Target: TonB C-terminal domain-containing protein from an Acidobacteriota bacterium, possibly a single domain of it: MEGLVLKRVQPRYPTQAMQLRIQGAVQLQATISKKGDIENLKVVSGDAVLAHAAQEAVKQWKYKPYYLNGDPVSIETQIQVNFKLPN

Starting minibinder: SSEFGKKIIALAKKFLENPEGRKEIAKEIIRLIKENPKEFKEFIKDEENLEALIEIIVDIFEAGLEEGIMDEEMFDLLKEQHERINKLWAKNQ

Predicted complex (target, then binder):
Amino acid sequence: MEGLVLKRVQPRYPTQAMQLRIQGAVQLQATISKKGDIENLKVVSGDAVLAHAAQEAVKQWKYKPYYLNGDPVSIETQIQVNFKLPN
Amino acid sequence: SSEFGKKIIALAKKFLENPEGRKEIAKEIIRLIKENPKEFKEFIKDEENLEALIEIIVDIFEAGLEEGIMDEEMFDLLKEQHERINKLWAKNQ
Repeated sequence: MEGLVLKRVQPRYPTQAMQLRIQGAVQLQATISKKGDIENLKVVSGDAVLAHAAQEAVKQWKYKPYYLNGDPVSIETQIQVNFKLPN
Repeated sequence: SSEFGKKIIALAKKFLENPEGRKEIAKEIIRLIKENPKEFKEFIKDEENLEALIEIIVDIFEAGLEEGIMDEEMFDLLKEQHERINKLWAKNQ
């Protein structure tokens, strides 16, 4: 599914997380609609502050529609967003 | 006091109901907390009260830090409560 991302909004590193020195991965589950939009975005794991930032970015992502037998279909996918402190 | 609790719950509701005004309402909430730090600390000791704020608390602290209006006492409180916030936030996802 990563090769089908048409628009990828970069998550911003939250000021809270920088000051608390929180980093790590956020795992999300999403439904990609027939038109390639993010729907039903849920947090599977990750720190709350990082997950909130990841959701705000990922909900703006766009995917290329996936076709099955010539018809566009909804797909469930997992998305990982990594946050690494700059120092 | 019950006056502080009423004010902060009203502002939290206003925040949720007004997506376009959220940054300004968040600043208002931060100012209320700064003016009443002991009252806020007592308010959130009650898990029901913290849960009432859980949908907004991450946004409120982020706005406070971004606007430079959180003092050291409020930042220390944020650090102390982070794990409680994580658990309640995850429950409400």

All structures and binding effects described here are computed predictions that would need experimental confirmation.

## Mutant 1: K79T

For binding to the target, the binder swap K79T is predicted to be very harmful. K79, in helix 6, rests against target L20, whereas the mutant cannot be placed on the target with confidence. Threonine is probably too short to replace lysine's hydrocarbon stem, and its β-branch suits a helix poorly. The starting design is kept.

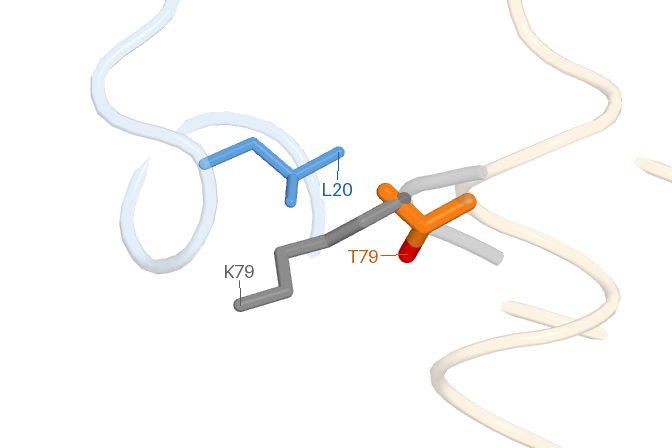
Close-up of K79T near target L20, with the old side chain in gray, the new one in orange and target residues in blue. Here and below, any dashes link polar atoms that lie close in one sampled model; the text follows the consensus of the predictions, so the two can differ.

## Mutant 2: E62D

Predicted affinity for E62D is severely compromised. Binder E62, in helix 5, lies against target P14 and T15 and hydrogen-bonds to the T15 and Q16 backbone and the Q16 side chain. With D62, no reliable binding position emerges. Aspartate keeps the charge but is a methylene shorter, suggesting that reach matters here.

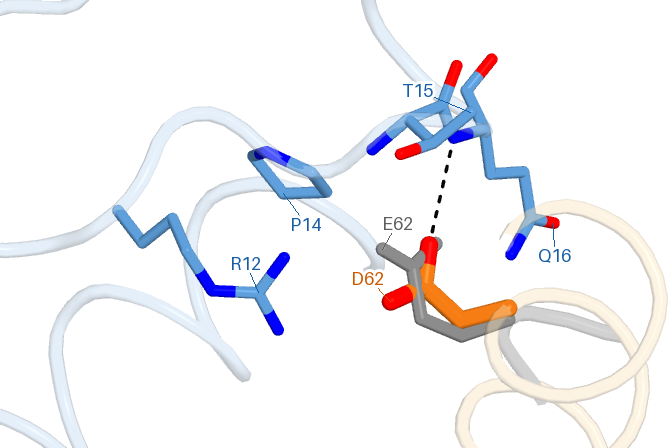
E62D with target R12, P14, T15 and Q16.

## Mutant 3: L65V

Introduced into the starting design, L65V produces a large predicted loss in binding. Binder L65, in helix 5, contacts target T15 and Q16, but the mutant's placement is uncertain. The smaller, β-branched valine may cover this surface poorly and weaken its own helix.

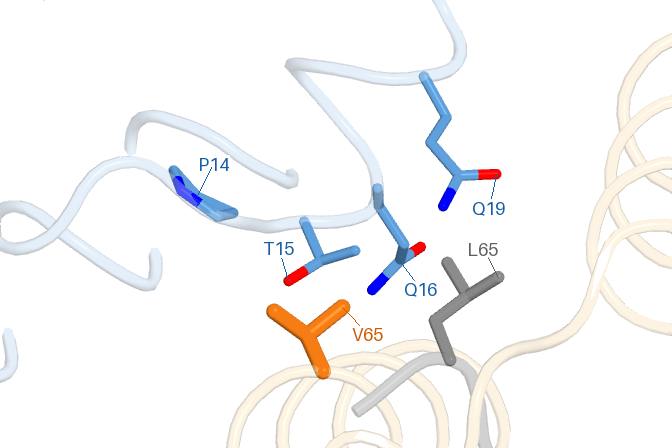
L65V laid onto the earlier design's pose, with target P14, T15, Q16 and Q19.

## Mutant 4: F75M

F75M is essentially inconsequential for predicted binding. Binder F75, in helix 6, lies against target Q19 and L20. Methionine retains only Q19, while binder D59 gains packing against target H52. A flexible hydrophobic side chain seems an adequate substitute for the ring, but the swap is not carried forward.

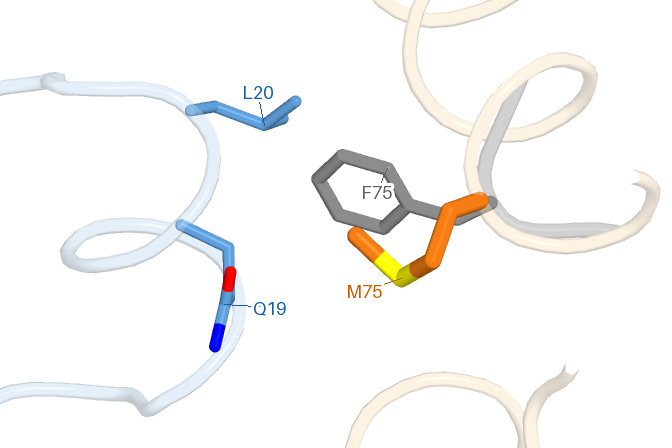
F75M beside target Q19 and L20.

## Mutant 5: L65I

Modelled affinity drops sharply with L65I. Isoleucine touches target T15 and Q16 just as leucine does, so the contacts do not explain the loss. It shares a β-branch with valine, which suggests that bulk close to the backbone is unfavorable at this helical position.

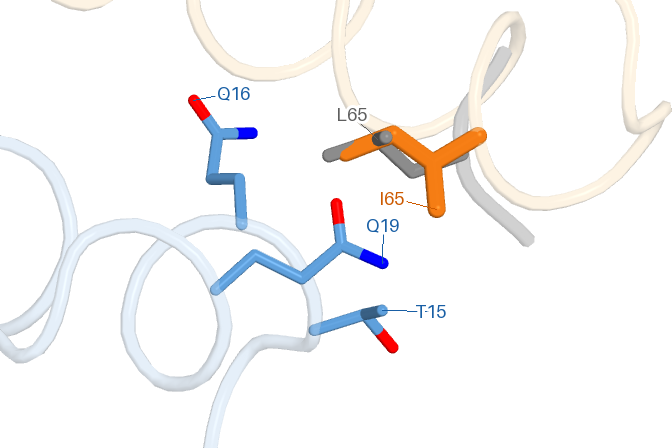
L65I with target T15, Q16 and Q19.

## Mutant 6: D59E

D59E produces no appreciable net change in predicted binding. Binder D59, in helix 5, hydrogen-bonds to target H52. The longer glutamate leans against H52 instead, and binder W89 loses its contact with that histidine. The hydrogen bond thus appears dispensable, at least while the acidic group remains. The starting design stays in place.

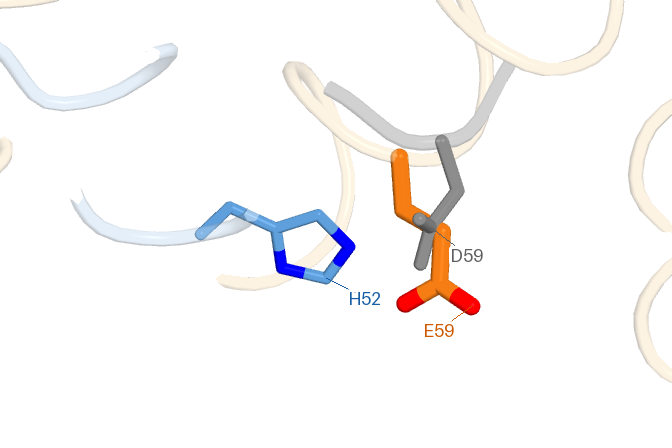
D59E next to target H52.

## Mutant 7: N86Q

For target binding, N86Q is expected to be harmful. Binder N86, in helix 6, hydrogen-bonds to target D47 and the A48 backbone. Glutamine bonds to the G46 and A48 backbone and lies against D47 and A48, but the D47 hydrogen bond disappears, as does the contact of binder W89 with target H52. The longer amide probably overshoots a site that fits asparagine.

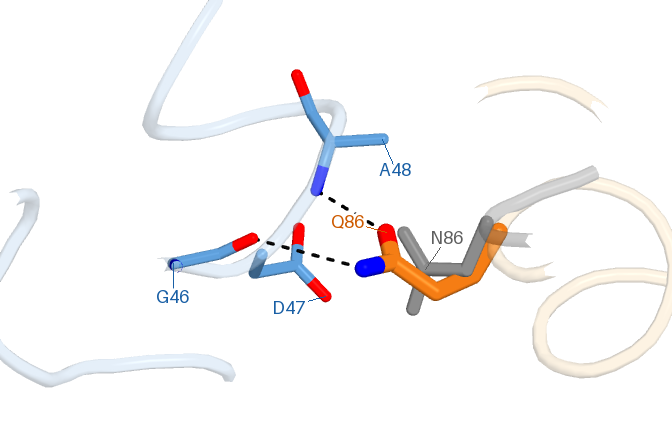
N86Q with target G46, D47 and A48.

## Mutant 8: L78A

Computed affinity is compromised by L78A. Binder L78, in helix 6, only grazes target Q16 and L20, and alanine makes no lasting contact. The binder also loses the E62 hydrogen bond to the target Q16 side chain and the W89 contact with target H52. Leucine may therefore help hold neighboring interface residues in position.

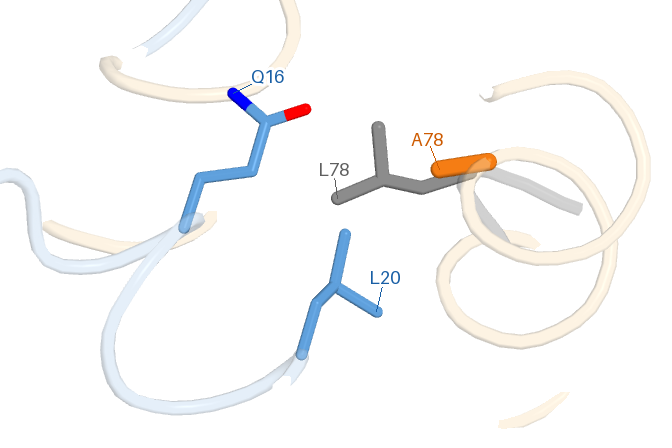
L78A near target Q16 and L20.

## Mutant 9: L65F

Introduced into the starting design, L65F produces a predicted gain in binding. Phenylalanine keeps leucine's contacts with target T15 and Q16 and extends to Q19. Its flat ring plausibly covers more of this target helix without the β-branch of valine or isoleucine. This mutant becomes the best design so far, and F65 is carried forward.

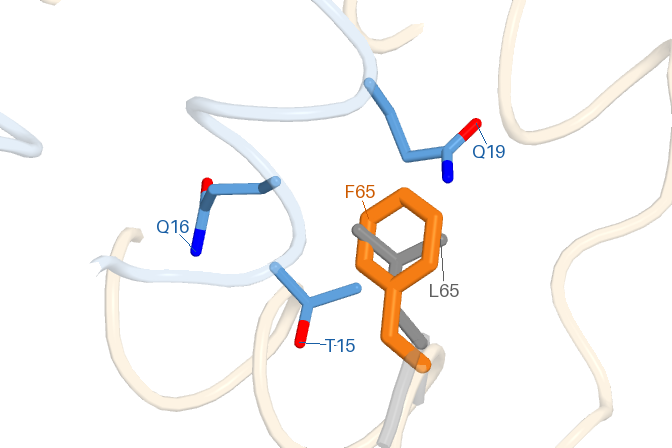
L65F against target T15, Q16 and Q19.

## Mutant 10: D59N

Added to the best design so far, D59N is predicted to be very harmful to binding. Asparagine hydrogen-bonds to target H52 as aspartate does, leaving no contact change to account for the result. Since glutamate was tolerated in the starting design, negative charge may matter more here than the hydrogen bond.

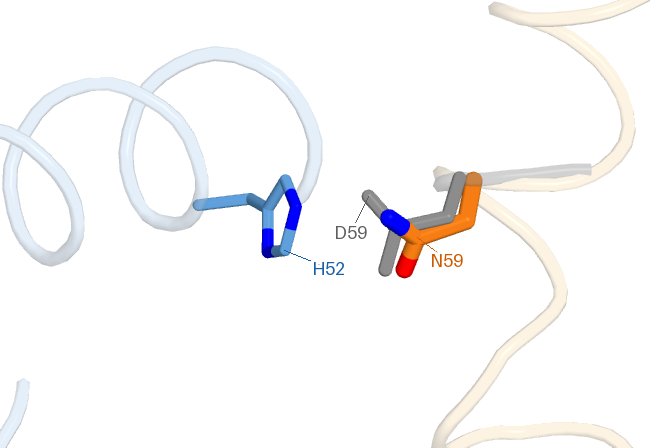
D59N beside target H52.

## Mutant 11: E62D

With F65 present, predicted affinity for E62D is again compromised. This time a bound arrangement is obtained. D62 keeps a hydrogen bond to target Q16 but loses glutamate's backbone bonds to T15 and Q16 and its packing on P14 and T15. A new contact between binder L78 and target Q16 does not compensate. Aspartate seems too short to reach the exposed backbone at the start of the target helix.

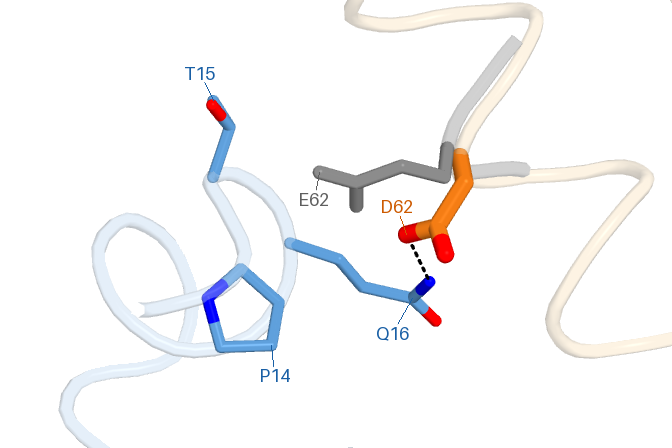
E62D with target P14, T15 and Q16.

## Mutant 12: L78Y

Introduced into the best design so far, L78Y produces a large loss in modelled binding. In this background, binder L78 contacts target L20. Tyrosine keeps that contact and adds packing and a hydrogen bond with Q16, but binder H82 loses touch with L20. The ring may crowd its neighbors, so that a site apparently underfilled by alanine is overfilled by tyrosine.

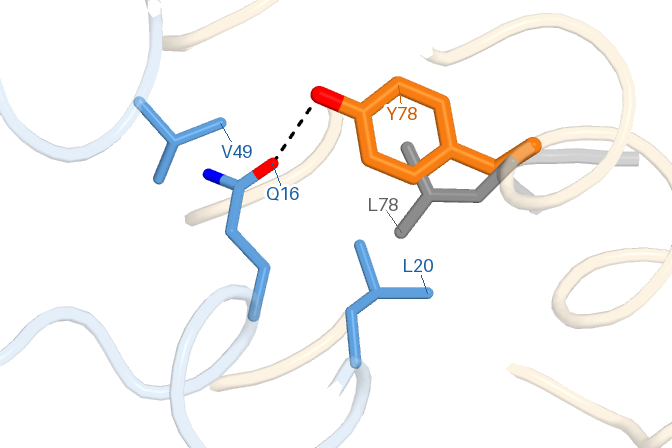
L78Y among target Q16, L20 and V49.

## Mutant 13: E62L

For binding to the target, E62L is expected to be severely harmful. The mutant has no dependable position on the target. Leucine's side chain cannot accept the hydrogen bonds that glutamate forms with target T15 and Q16. Together with the aspartate mutants, this suggests that the site needs both polarity and length.

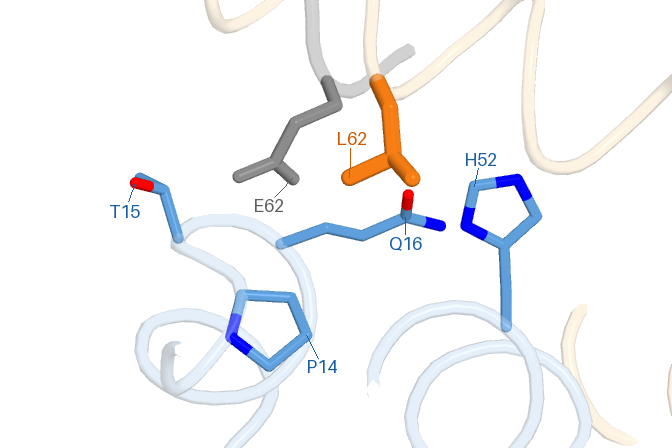
E62L with target P14, T15, Q16 and H52.

## Mutant 14: F61Y

Predicted affinity is greatly reduced by F61Y. At this position in binder helix 5, both rings merely brush target Q16, so the contacts offer no explanation. The added hydroxyl might disturb packing within the binder.

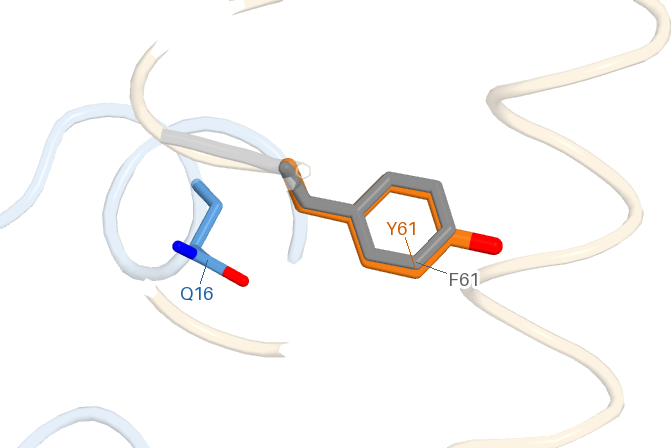
F61Y near target Q16.

## Mutant 15: F75W

In the best design so far, F75W produces a large expected loss in binding. Tryptophan touches target Q19 and L20 just as phenylalanine does, so no lost contact accounts for the drop. Given the earlier tolerance of methionine, the indole may simply be too bulky. F75 is retained.

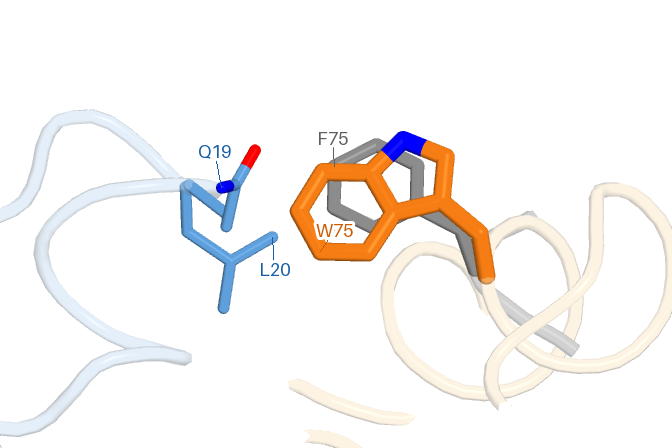
F75W beside target Q19 and L20.

## Mutant 16: F65Y

For binding to the target, F65Y is predicted to be beneficial. Tyrosine keeps phenylalanine's contacts with target T15, Q16 and Q19, and no new hydrogen bond appears to explain the gain. Its hydroxyl may suit this polar surface while the ring preserves the packing. Y65 is carried forward.

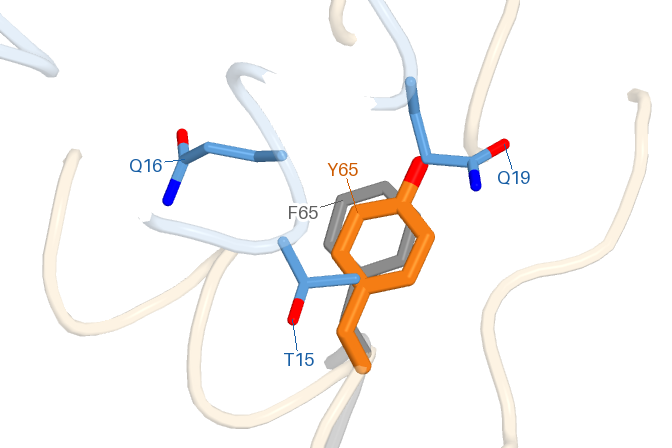
F65Y against target T15, Q16 and Q19.

## Final design and interface preferences

The best design overall is mutant 16: SSEFGKKIIALAKKFLENPEGRKEIAKEIIRLIKENPKEFKEFIKDEENLEALIEIIVDIFEAGYEEGIMDEEMFDLLKEQHERINKLWAKNQ

It differs from the start only by L65Y, reached through phenylalanine. Its predicted binding is far better than that of the starting design, and its interface is modelled with confidence.

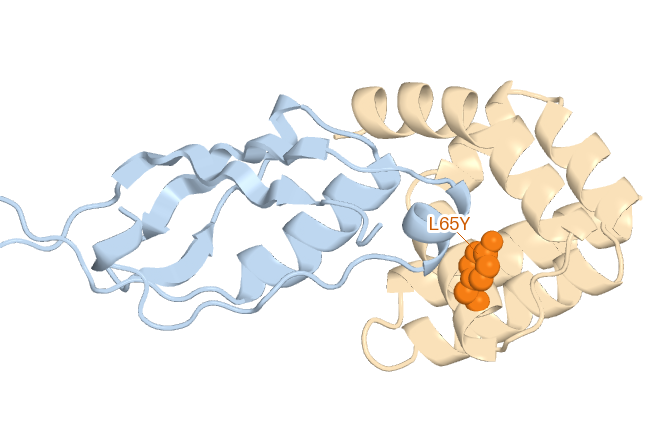
The whole final complex, with the target in pale blue, the binder in pale orange and the changed side chain, Y65, as orange spheres.

On binder helix 5, the predictions favor an aromatic residue at position 65, preferably tyrosine, across target T15, Q16 and Q19. They favor glutamate at 62 to reach the T15 and Q16 backbone, an acidic residue at 59 beside target H52, and phenylalanine over tyrosine at 61.

On helix 6, they favor moderately sized hydrophobic residues near target Q19 and L20: phenylalanine or methionine at 75 and leucine at 78. The long lysine is preferred at 79, against target L20, and the short amide of asparagine at 86, against target D47 and A48.

Other binder residues contribute to the modelled interface but were never varied. V58 meets target Q16, V49 and H52, while H82 meets L20, I22 and D47. W89 lies against V43, A48, A51 and H52, and Q93 hydrogen-bonds to Q55.

The predictions disfavor β-branched residues at 65 and 79, a shorter or nonpolar side chain at 62, a neutral amide at 59 and a longer one at 86. They also argue against tryptophan at 75 and against either alanine or tyrosine at 78.